Side-chain swaps in a minibinder against a Planctobacterium marinum aldehyde-activating protein

A leucine on a strand near the N terminus of the aldehyde-activating protein from Planctobacterium marinum offers a binder both a nonpolar side chain to pack against and a backbone open to hydrogen bonds. Methionines, prolines and lysines make up much of the surrounding site.

Target sequence: MQSDTAMAMLFKGHCSCQTIELKLRLPHPLKCYAPRACDCDFCTTKGINWLSDPKGSLEIHCTKAPKMVRQGSQQADFISCAQCAEVVAVILDKGDAKLGAVNSTMLDNGQDCKEPQTASPQKLSAEDKARRWSKIWMPVTLDLL

Starting minibinder, 63 residues: VLNFSPAYLSYTIRELREQILYAQSLIAKYRDSKDKDDREIYKYGREALRSVKAALAYHIANQ

The predicted pose of the binder on its target:
């Protein structure tokens, strides 16, 4: 029997219309995390709180194809529900892997998180953004249809 | 009336069994710590274990 070194807490979420379902695995309880509130216009307008842990993982399951929207330096895709328009995640496709973060407001128990902390990644160069994402984001699997 | 977190209604039996193992690991890790924050994680692990076990029993009974 395989002992799992990747044992993690499982948290679930979804967009309001439930077309997109989320499975988030983290090494710590949600109450240990302060999501990052990006101060760009897009994120503040949509009230997005980013959550990730490089030792965690995110599964995104869609019954209909989501919309992919790029902002800023045009490097990462925001995953938006095509029906209710809610933004559930952001991903960077690195060819052989996807890294990303989840919008904690989409999680069933997202209120357990600490107060969000403001982040200003839009002030970083494209290279510095990608370097930062490699350090703080987590593996993402996107399963369409 | 449920005696466990309603969020666990959407979990599979396999997922619930995995969560029991994780809660047990939190309990074991922090059982003897005197640190105030660690005591809170320990309490969290105890309640999570109780809730997940109740959810698992519910799912097995309704299989």
């Amino acid at each position: 029997m395989q002992s799992d070194t990747a044992m993690a807490m499982l948290f679930k979420g979804h967009c309001s219309c439930q077309t997109i379902e989320l499975k988030l695995r983290l090494p710590h309880p949600l109450k240990c995390y302060a999501p990052r509130a990006c101060d760009c216009d897009f994120c503040t307008t949509k009230g997005i709180n980013w959550l990730s842990d490089p030792k965690g993982s995110l599964e995104i399951h869609c019954t209909k194809a989501p919309k992919m929207v790029r902002q800023g330096s045009q490097q990462a895709d925001f995953i938006s529900c095509a029906q209710c328009a809610e933004v559930v995640a952001v991903i960077l496709d690195k060819g052989d892997a996807k890294l990303g973060a989840v919008n904690s407001t989409m999680l069933d128990n997202g209120q357990d998180c600490k107060e969000p902390q403001t982040a200003s990644p839009q002030k970083l160069s494209a290279e510095d953004k990608a370097r930062r994402w490699s350090k703080i984001w987590m593996p993402v699997t996107l399963d369409l249809l | 009336v449920l005696n466990f977190s309603p969020a666990y209604l959407s979990y599979t039996i396999r997922e619930l069994r995995e969560q029991i193992l994780y809660a047990q690991s939190l309990i074991a890790k922090y059982r003897d710590s005197k640190d105030k924050d660690d005591r809170e994680i320990y309490k969290y692990g105890r309640e999570a274990l109780r809730s997940v076990k109740a959810a698992l029993a519910y799912h097995i009974a309704n299989q």

All structures and binding effects described here come from computation rather than measurement. Each design is compared with the baseline, the best design up to that point. Target residues are labelled as such, and all others belong to the binder.

The first design carries Y11F, in the loop after helix 1, where the tyrosine lies against target L10 and K12 and hydrogen bonds to the backbone of target L10. The change seems to help predicted binding and is carried forward. Phenylalanine keeps the packing without the hydrogen bond, and Q19 also loses its bond to the backbone of target A8. The ring is probably the useful part, while the hydroxyl may not repay the cost of leaving water.

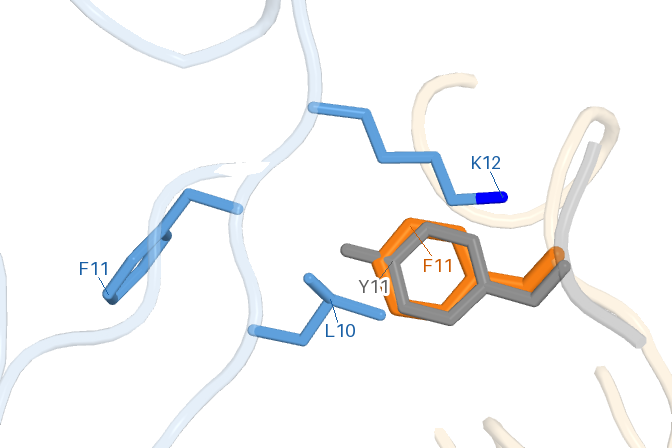
Y11F beside target L10, F11 and K12, with the old side chain in gray, the new one in orange and target residues in blue. Dashes in these pictures mark polar contacts in a single prediction; the text goes by what most predictions agree on, which may be fewer bonds.

S51E replaces a helix 3 serine that has no stable contact with the target. In its presence, computed binding appears diminished, and the serine stays. The glutamate finds no partner either, and I41 loses its packing against target C32. An indirect shift of helix 3 is possible, but the contacts give no firm explanation.

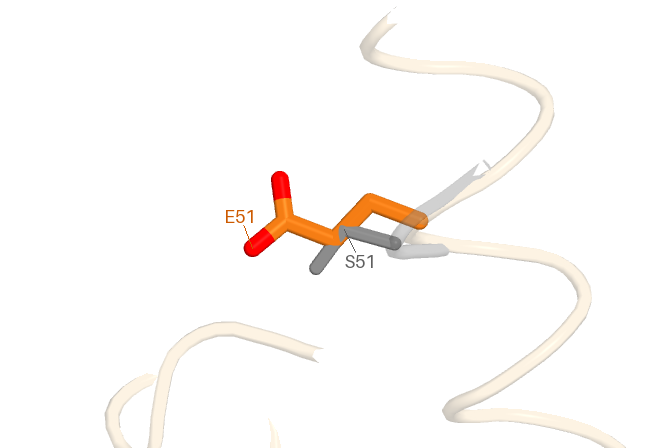
S51E, with no target residue near enough to be drawn.

Q19K alters a helix 2 glutamine that rests on target M9 and L10 and hydrogen bonds to the backbone of the latter. If this swap were made, binding would probably be severely compromised, so the baseline stands. The variant cannot be placed reliably on the target. Lysine likely brings a charge into a partly buried spot that suits a neutral amide.

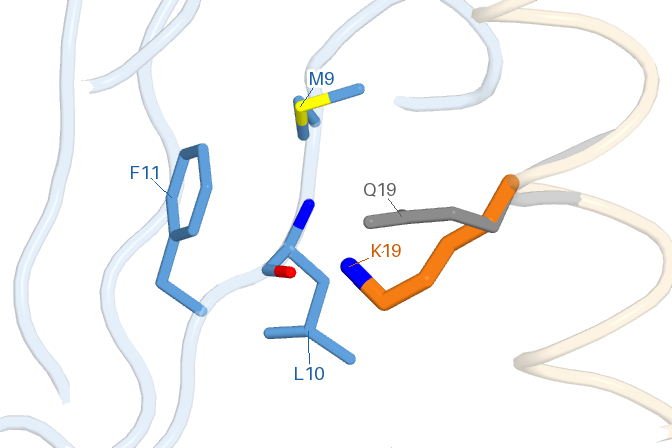
Q19K laid onto the baseline pose, with target M9, L10 and F11.

Q19V exchanges the same glutamine, with its packing and backbone bond, for a small nonpolar residue. The binder bearing it is predicted to stick far worse than the baseline and is set aside. No dependable binding arrangement emerges. The valine side chain is short and cannot hydrogen bond, and its branching suits helices poorly, any of which could contribute.

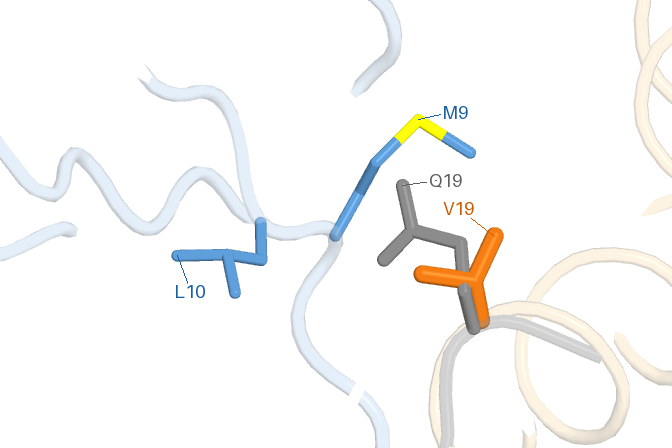
Q19V laid onto the baseline pose, with target M9 and L10.

V52F/H59Q changes two helix 3 residues, neither in lasting contact with the target. Its computed effect on binding is an improvement, and both swaps enter the baseline. Neither new side chain makes a stable contact in this design. Elsewhere, Q19 regains its bond to the backbone of target A8, Y22 loses its bond to the backbone of target P27, and I41 leaves target C32. The helices may settle differently, but the gain cannot be assigned to either swap.

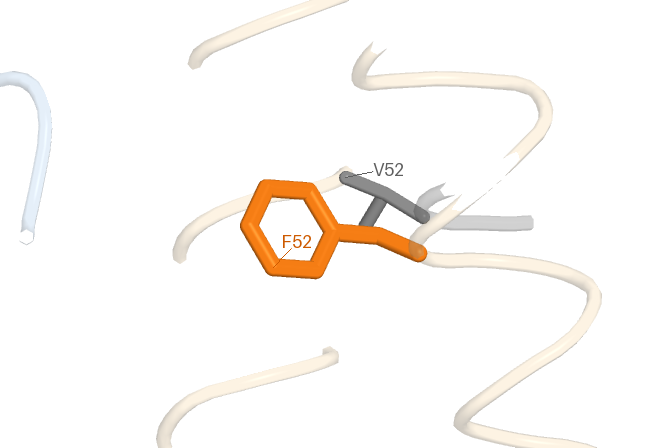
V52F, with no target residue close enough to show.

F11Y restores the hydroxyl to the loop ring that lies against target L10 and K12. The swap leaves the binder weaker in the prediction, so F11 is retained. The hydrogen bond to the backbone of target L10 returns, Q19 gains packing against target M9, and Y22 bonds to the backbone of target P27. Phenylalanine is thus preferred in both backgrounds, which suggests that an added hydrogen bond need not offset the burial of a polar group.

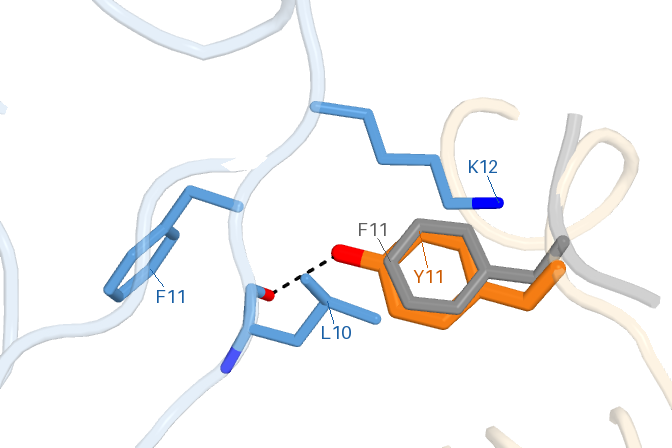
F11Y beside target L10, F11 and K12.

E15K reverses the charge of a helix 2 glutamate that leans on target L10 and forms salt bridges with target K12 and K23. The change seems to hurt modelled binding badly and is dropped. The binder has no well-defined position on the target, most likely because attraction to the target lysines has become repulsion.

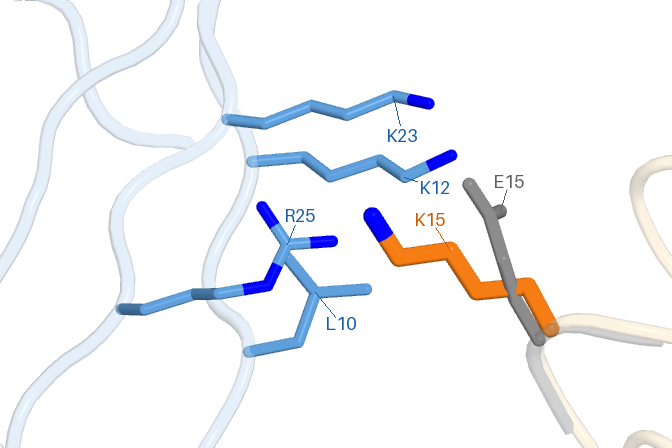
E15K laid onto the baseline pose, with target L10, K12, K23 and R25.

Y22M replaces a helix 2 tyrosine that covers target M7, A8 and M9 and, in this baseline, hydrogen bonds to the backbone of target M7. With methionine present, predicted binding appears essentially unaffected, and the baseline keeps Y22. Methionine touches target M7 and M9 without the hydrogen bond, while Q19 gains contact with target M9. A flexible nonpolar chain can apparently stand in for the ring.

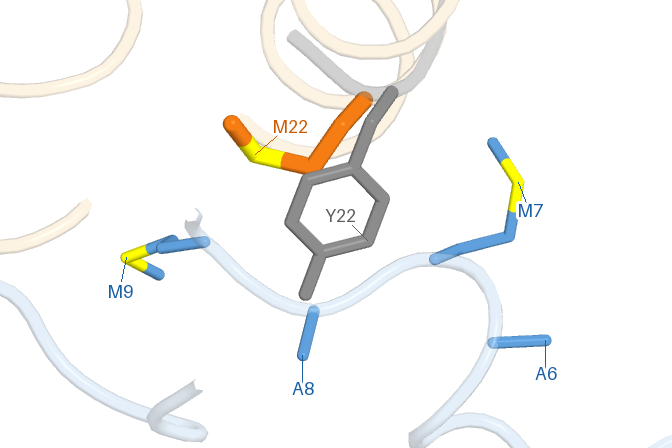
Y22M beside target A6, M7, A8 and M9.

Q19E puts an acid in place of the amide that now bonds to the backbone of target A8 and L10 and packs against target L10. Were it made, binding would probably be greatly impaired, and Q19 stays. The calculation yields no trustworthy complex. Glutamate has nearly the shape of glutamine, but it is charged and cannot donate a hydrogen bond to a backbone carbonyl, so shape alone seems insufficient.

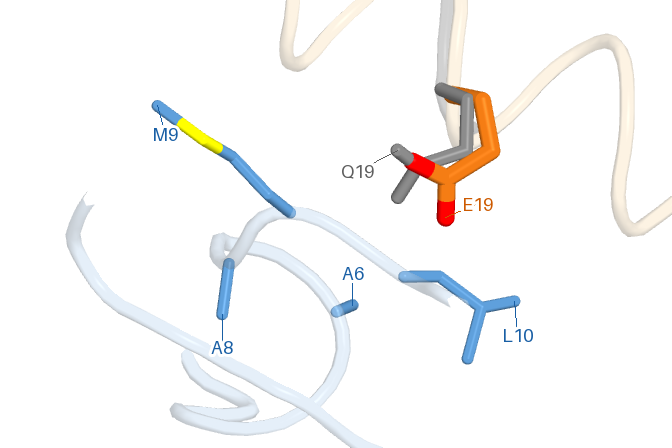
Q19E laid onto the baseline pose, with target A6, A8, M9 and L10.

Y44F removes the hydroxyl from a helix 3 tyrosine that sits against target M9, F11 and P29. This binder is expected to hold the target far less well than the baseline and is not kept. The ring still meets target M9 and P29 but trades target F11 for target K31, and Q19 gains contact with target M9. The hydroxyl may help orient the ring, although these modest changes do not explain so large a loss.

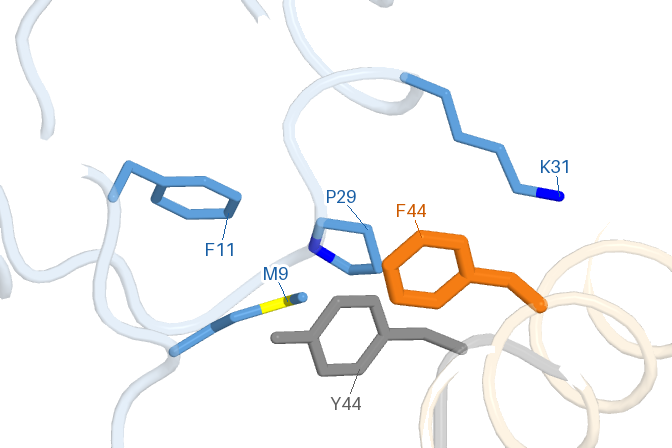
Y44F beside target M9, F11, P29 and K31.

A7Y/Q19W enlarges both a helix 1 alanine that touches target D108 and the glutamine bonded to the backbone of target A8 and L10. What the pair does to predicted binding is reduce it sharply, and neither swap is retained. No convincing docked structure results. Loss of the amide could be enough, given the other swaps at position 19, but crowding by Y7 cannot be excluded.

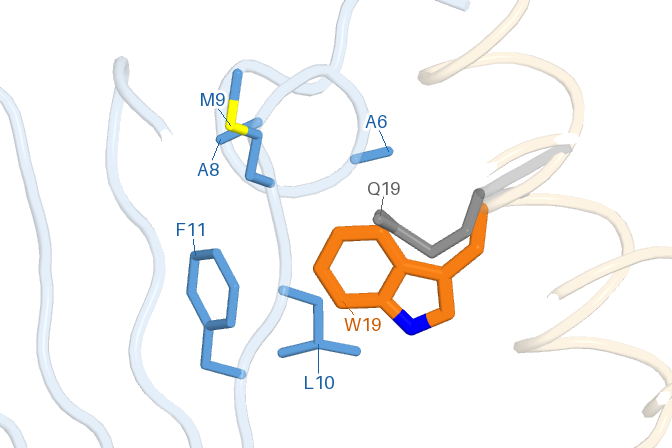
Q19W laid onto the baseline pose, with target A6, A8, M9, L10 and F11.

Y22H substitutes a smaller, more polar ring for the tyrosine spanning target M7, A8 and M9. It leaves a much weaker binder by computation, and the baseline is unchanged. Histidine touches the same residues and keeps the bond to the backbone of target M7, so the contacts alone do not account for this. Since methionine is tolerated, nonpolar surface probably matters more here than a ring or a hydrogen bond.

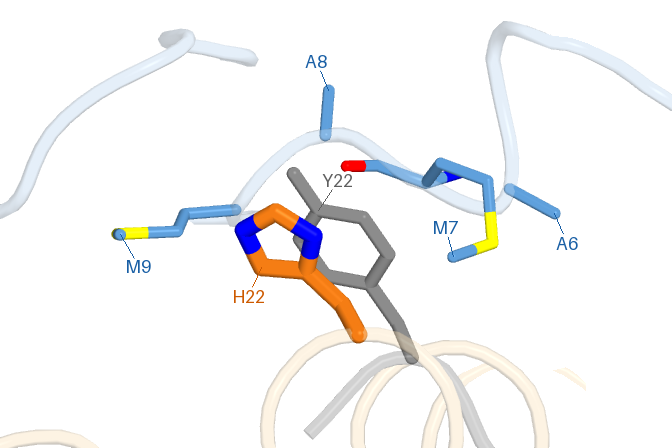
Y22H beside target A6, M7, A8 and M9.

S5A changes the loop serine just ahead of helix 1, which only grazes target N109. The swap seems to do great harm to predicted binding and is discarded. Alanine makes no lasting contact and A7 parts from target D108, although Q19 gains packing against target M9 and Y22 bonds to the backbone of target P27. Serine often caps the start of a helix, so its removal may unsettle helix 1.

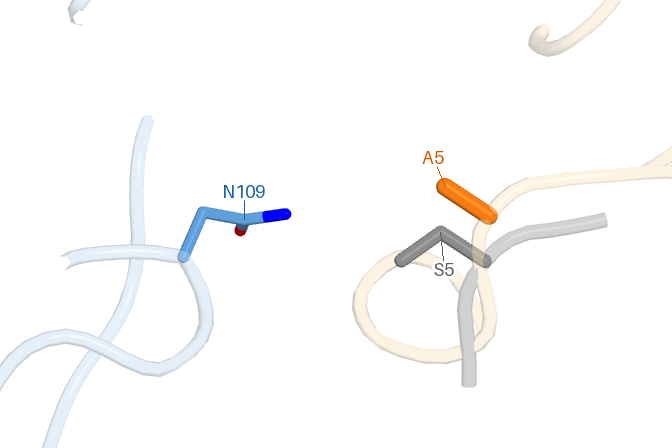
S5A beside target N109.

S25Y places a large ring at a helix 2 position with no persistent target contact. In its presence, modelled binding appears reduced, and S25 remains. The tyrosine reaches target M7, while Q19 gains contact with target M9, Y22 with the backbone of target P27, and Y44 with target K31. The added contacts leave the decline unexplained, though the bulky ring may be costly to accommodate.

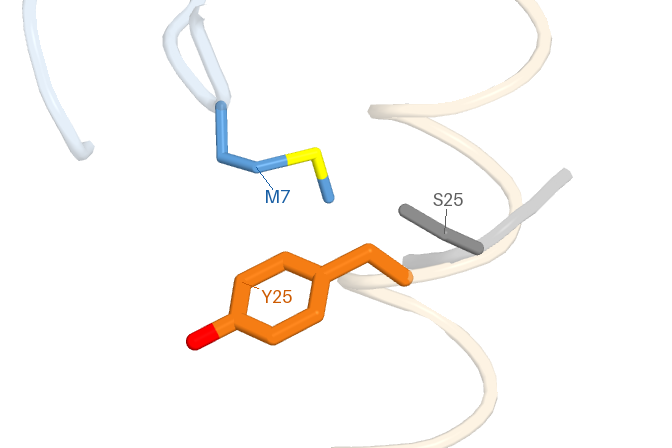
S25Y beside target M7.

E18W replaces a helix 2 glutamate that likewise has no regular partner on the target. If it were made, binding would probably suffer heavily, so it is not adopted. Tryptophan lies against target M7, Q19 picks up target M9, and Y22 bonds to the backbone of target P27. Packing on a possibly mobile loop may be worth less than a negative charge near a site bearing several lysines.

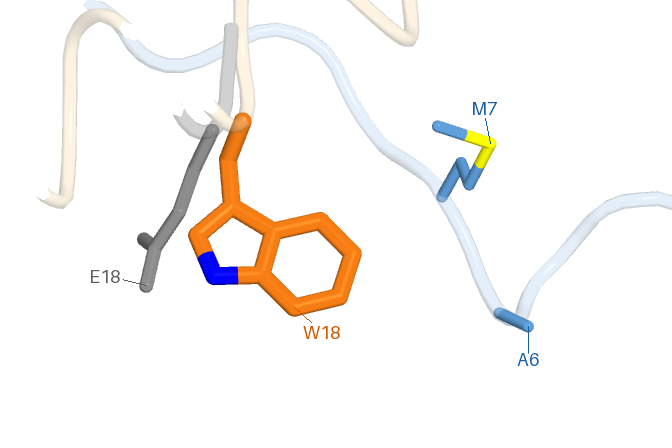
E18W beside target A6 and M7.

E40L puts a nonpolar residue in place of a helix 3 glutamate that forms a salt bridge with target K31. The binder bearing it is predicted to stick far better and becomes the baseline. Leucine itself only brushes target C32 and K114. Elsewhere, Q19 gains packing against target M9, Y22 both packs against target P27 and bonds to its backbone, and Y44 leaves target M9. An exposed salt bridge is often worth little, and leucine may stabilize the helix or let it seat more favorably, with E47 pairing with target K31 in this design.

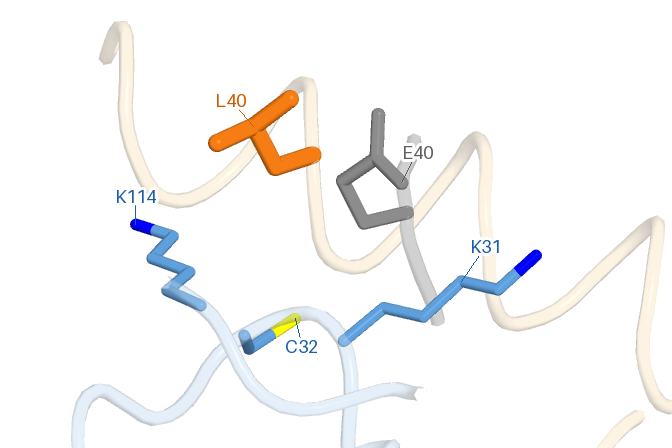
E40L beside target K31, C32 and K114.

A48M lengthens a helix 3 alanine that makes only glancing contact with target M9. The variant does essentially nothing to computed binding, and A48 is kept. Methionine reaches target M9, F11 and P29, but F52 loses the contact with target M9 that it has in this baseline. One nonpolar contact may simply displace another.

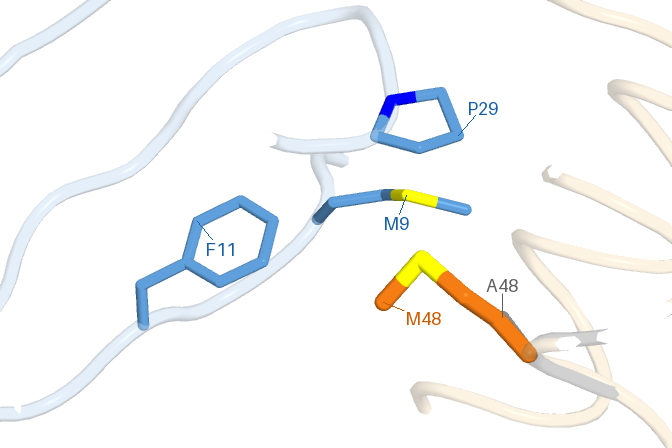
A48M beside target M9, F11 and P29.

The best design overall carries Y11F/E40L/V52F/H59Q. It is predicted to bind far better than the starting minibinder, and its interface is modelled with confidence.

Final sequence: VLNFSPAYLSFTIRELREQILYAQSLIAKYRDSKDKDDRLIYKYGREALRSFKAALAYQIANQ

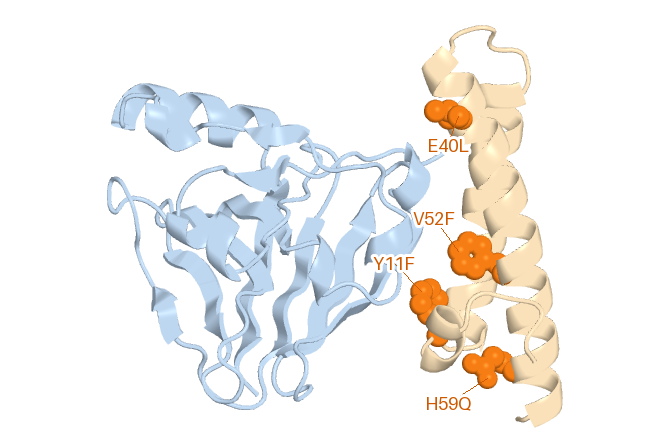
The final complex, with the target in pale blue, the binder in pale orange and side chains that differ from the start as orange spheres.

The predictions favor a binder anchored on the target strand that holds M9, L10 and K12. Binder position 19 calls for glutamine, whose neutral amide bonds to the backbone of target A8 and L10. Position 15 suits an acid facing target K12 and K23, and position 11 prefers phenylalanine to tyrosine. Position 22 needs a sizeable, largely nonpolar side chain, tyrosine or methionine, over target M7 and M9. Around this core, the predictions favor serine at 5, tyrosine at 44 against target P29, leucine at 40, and F52 with Q59 as a pair.

They disfavor charged residues or valine at 19, lysine at 15, histidine at 22, glutamate at 51, loss of the hydroxyl at 5 or 44, and large aromatics reaching for target M7 from 18 or 25. Extra contacts alone are a poor guide to predicted binding at this site.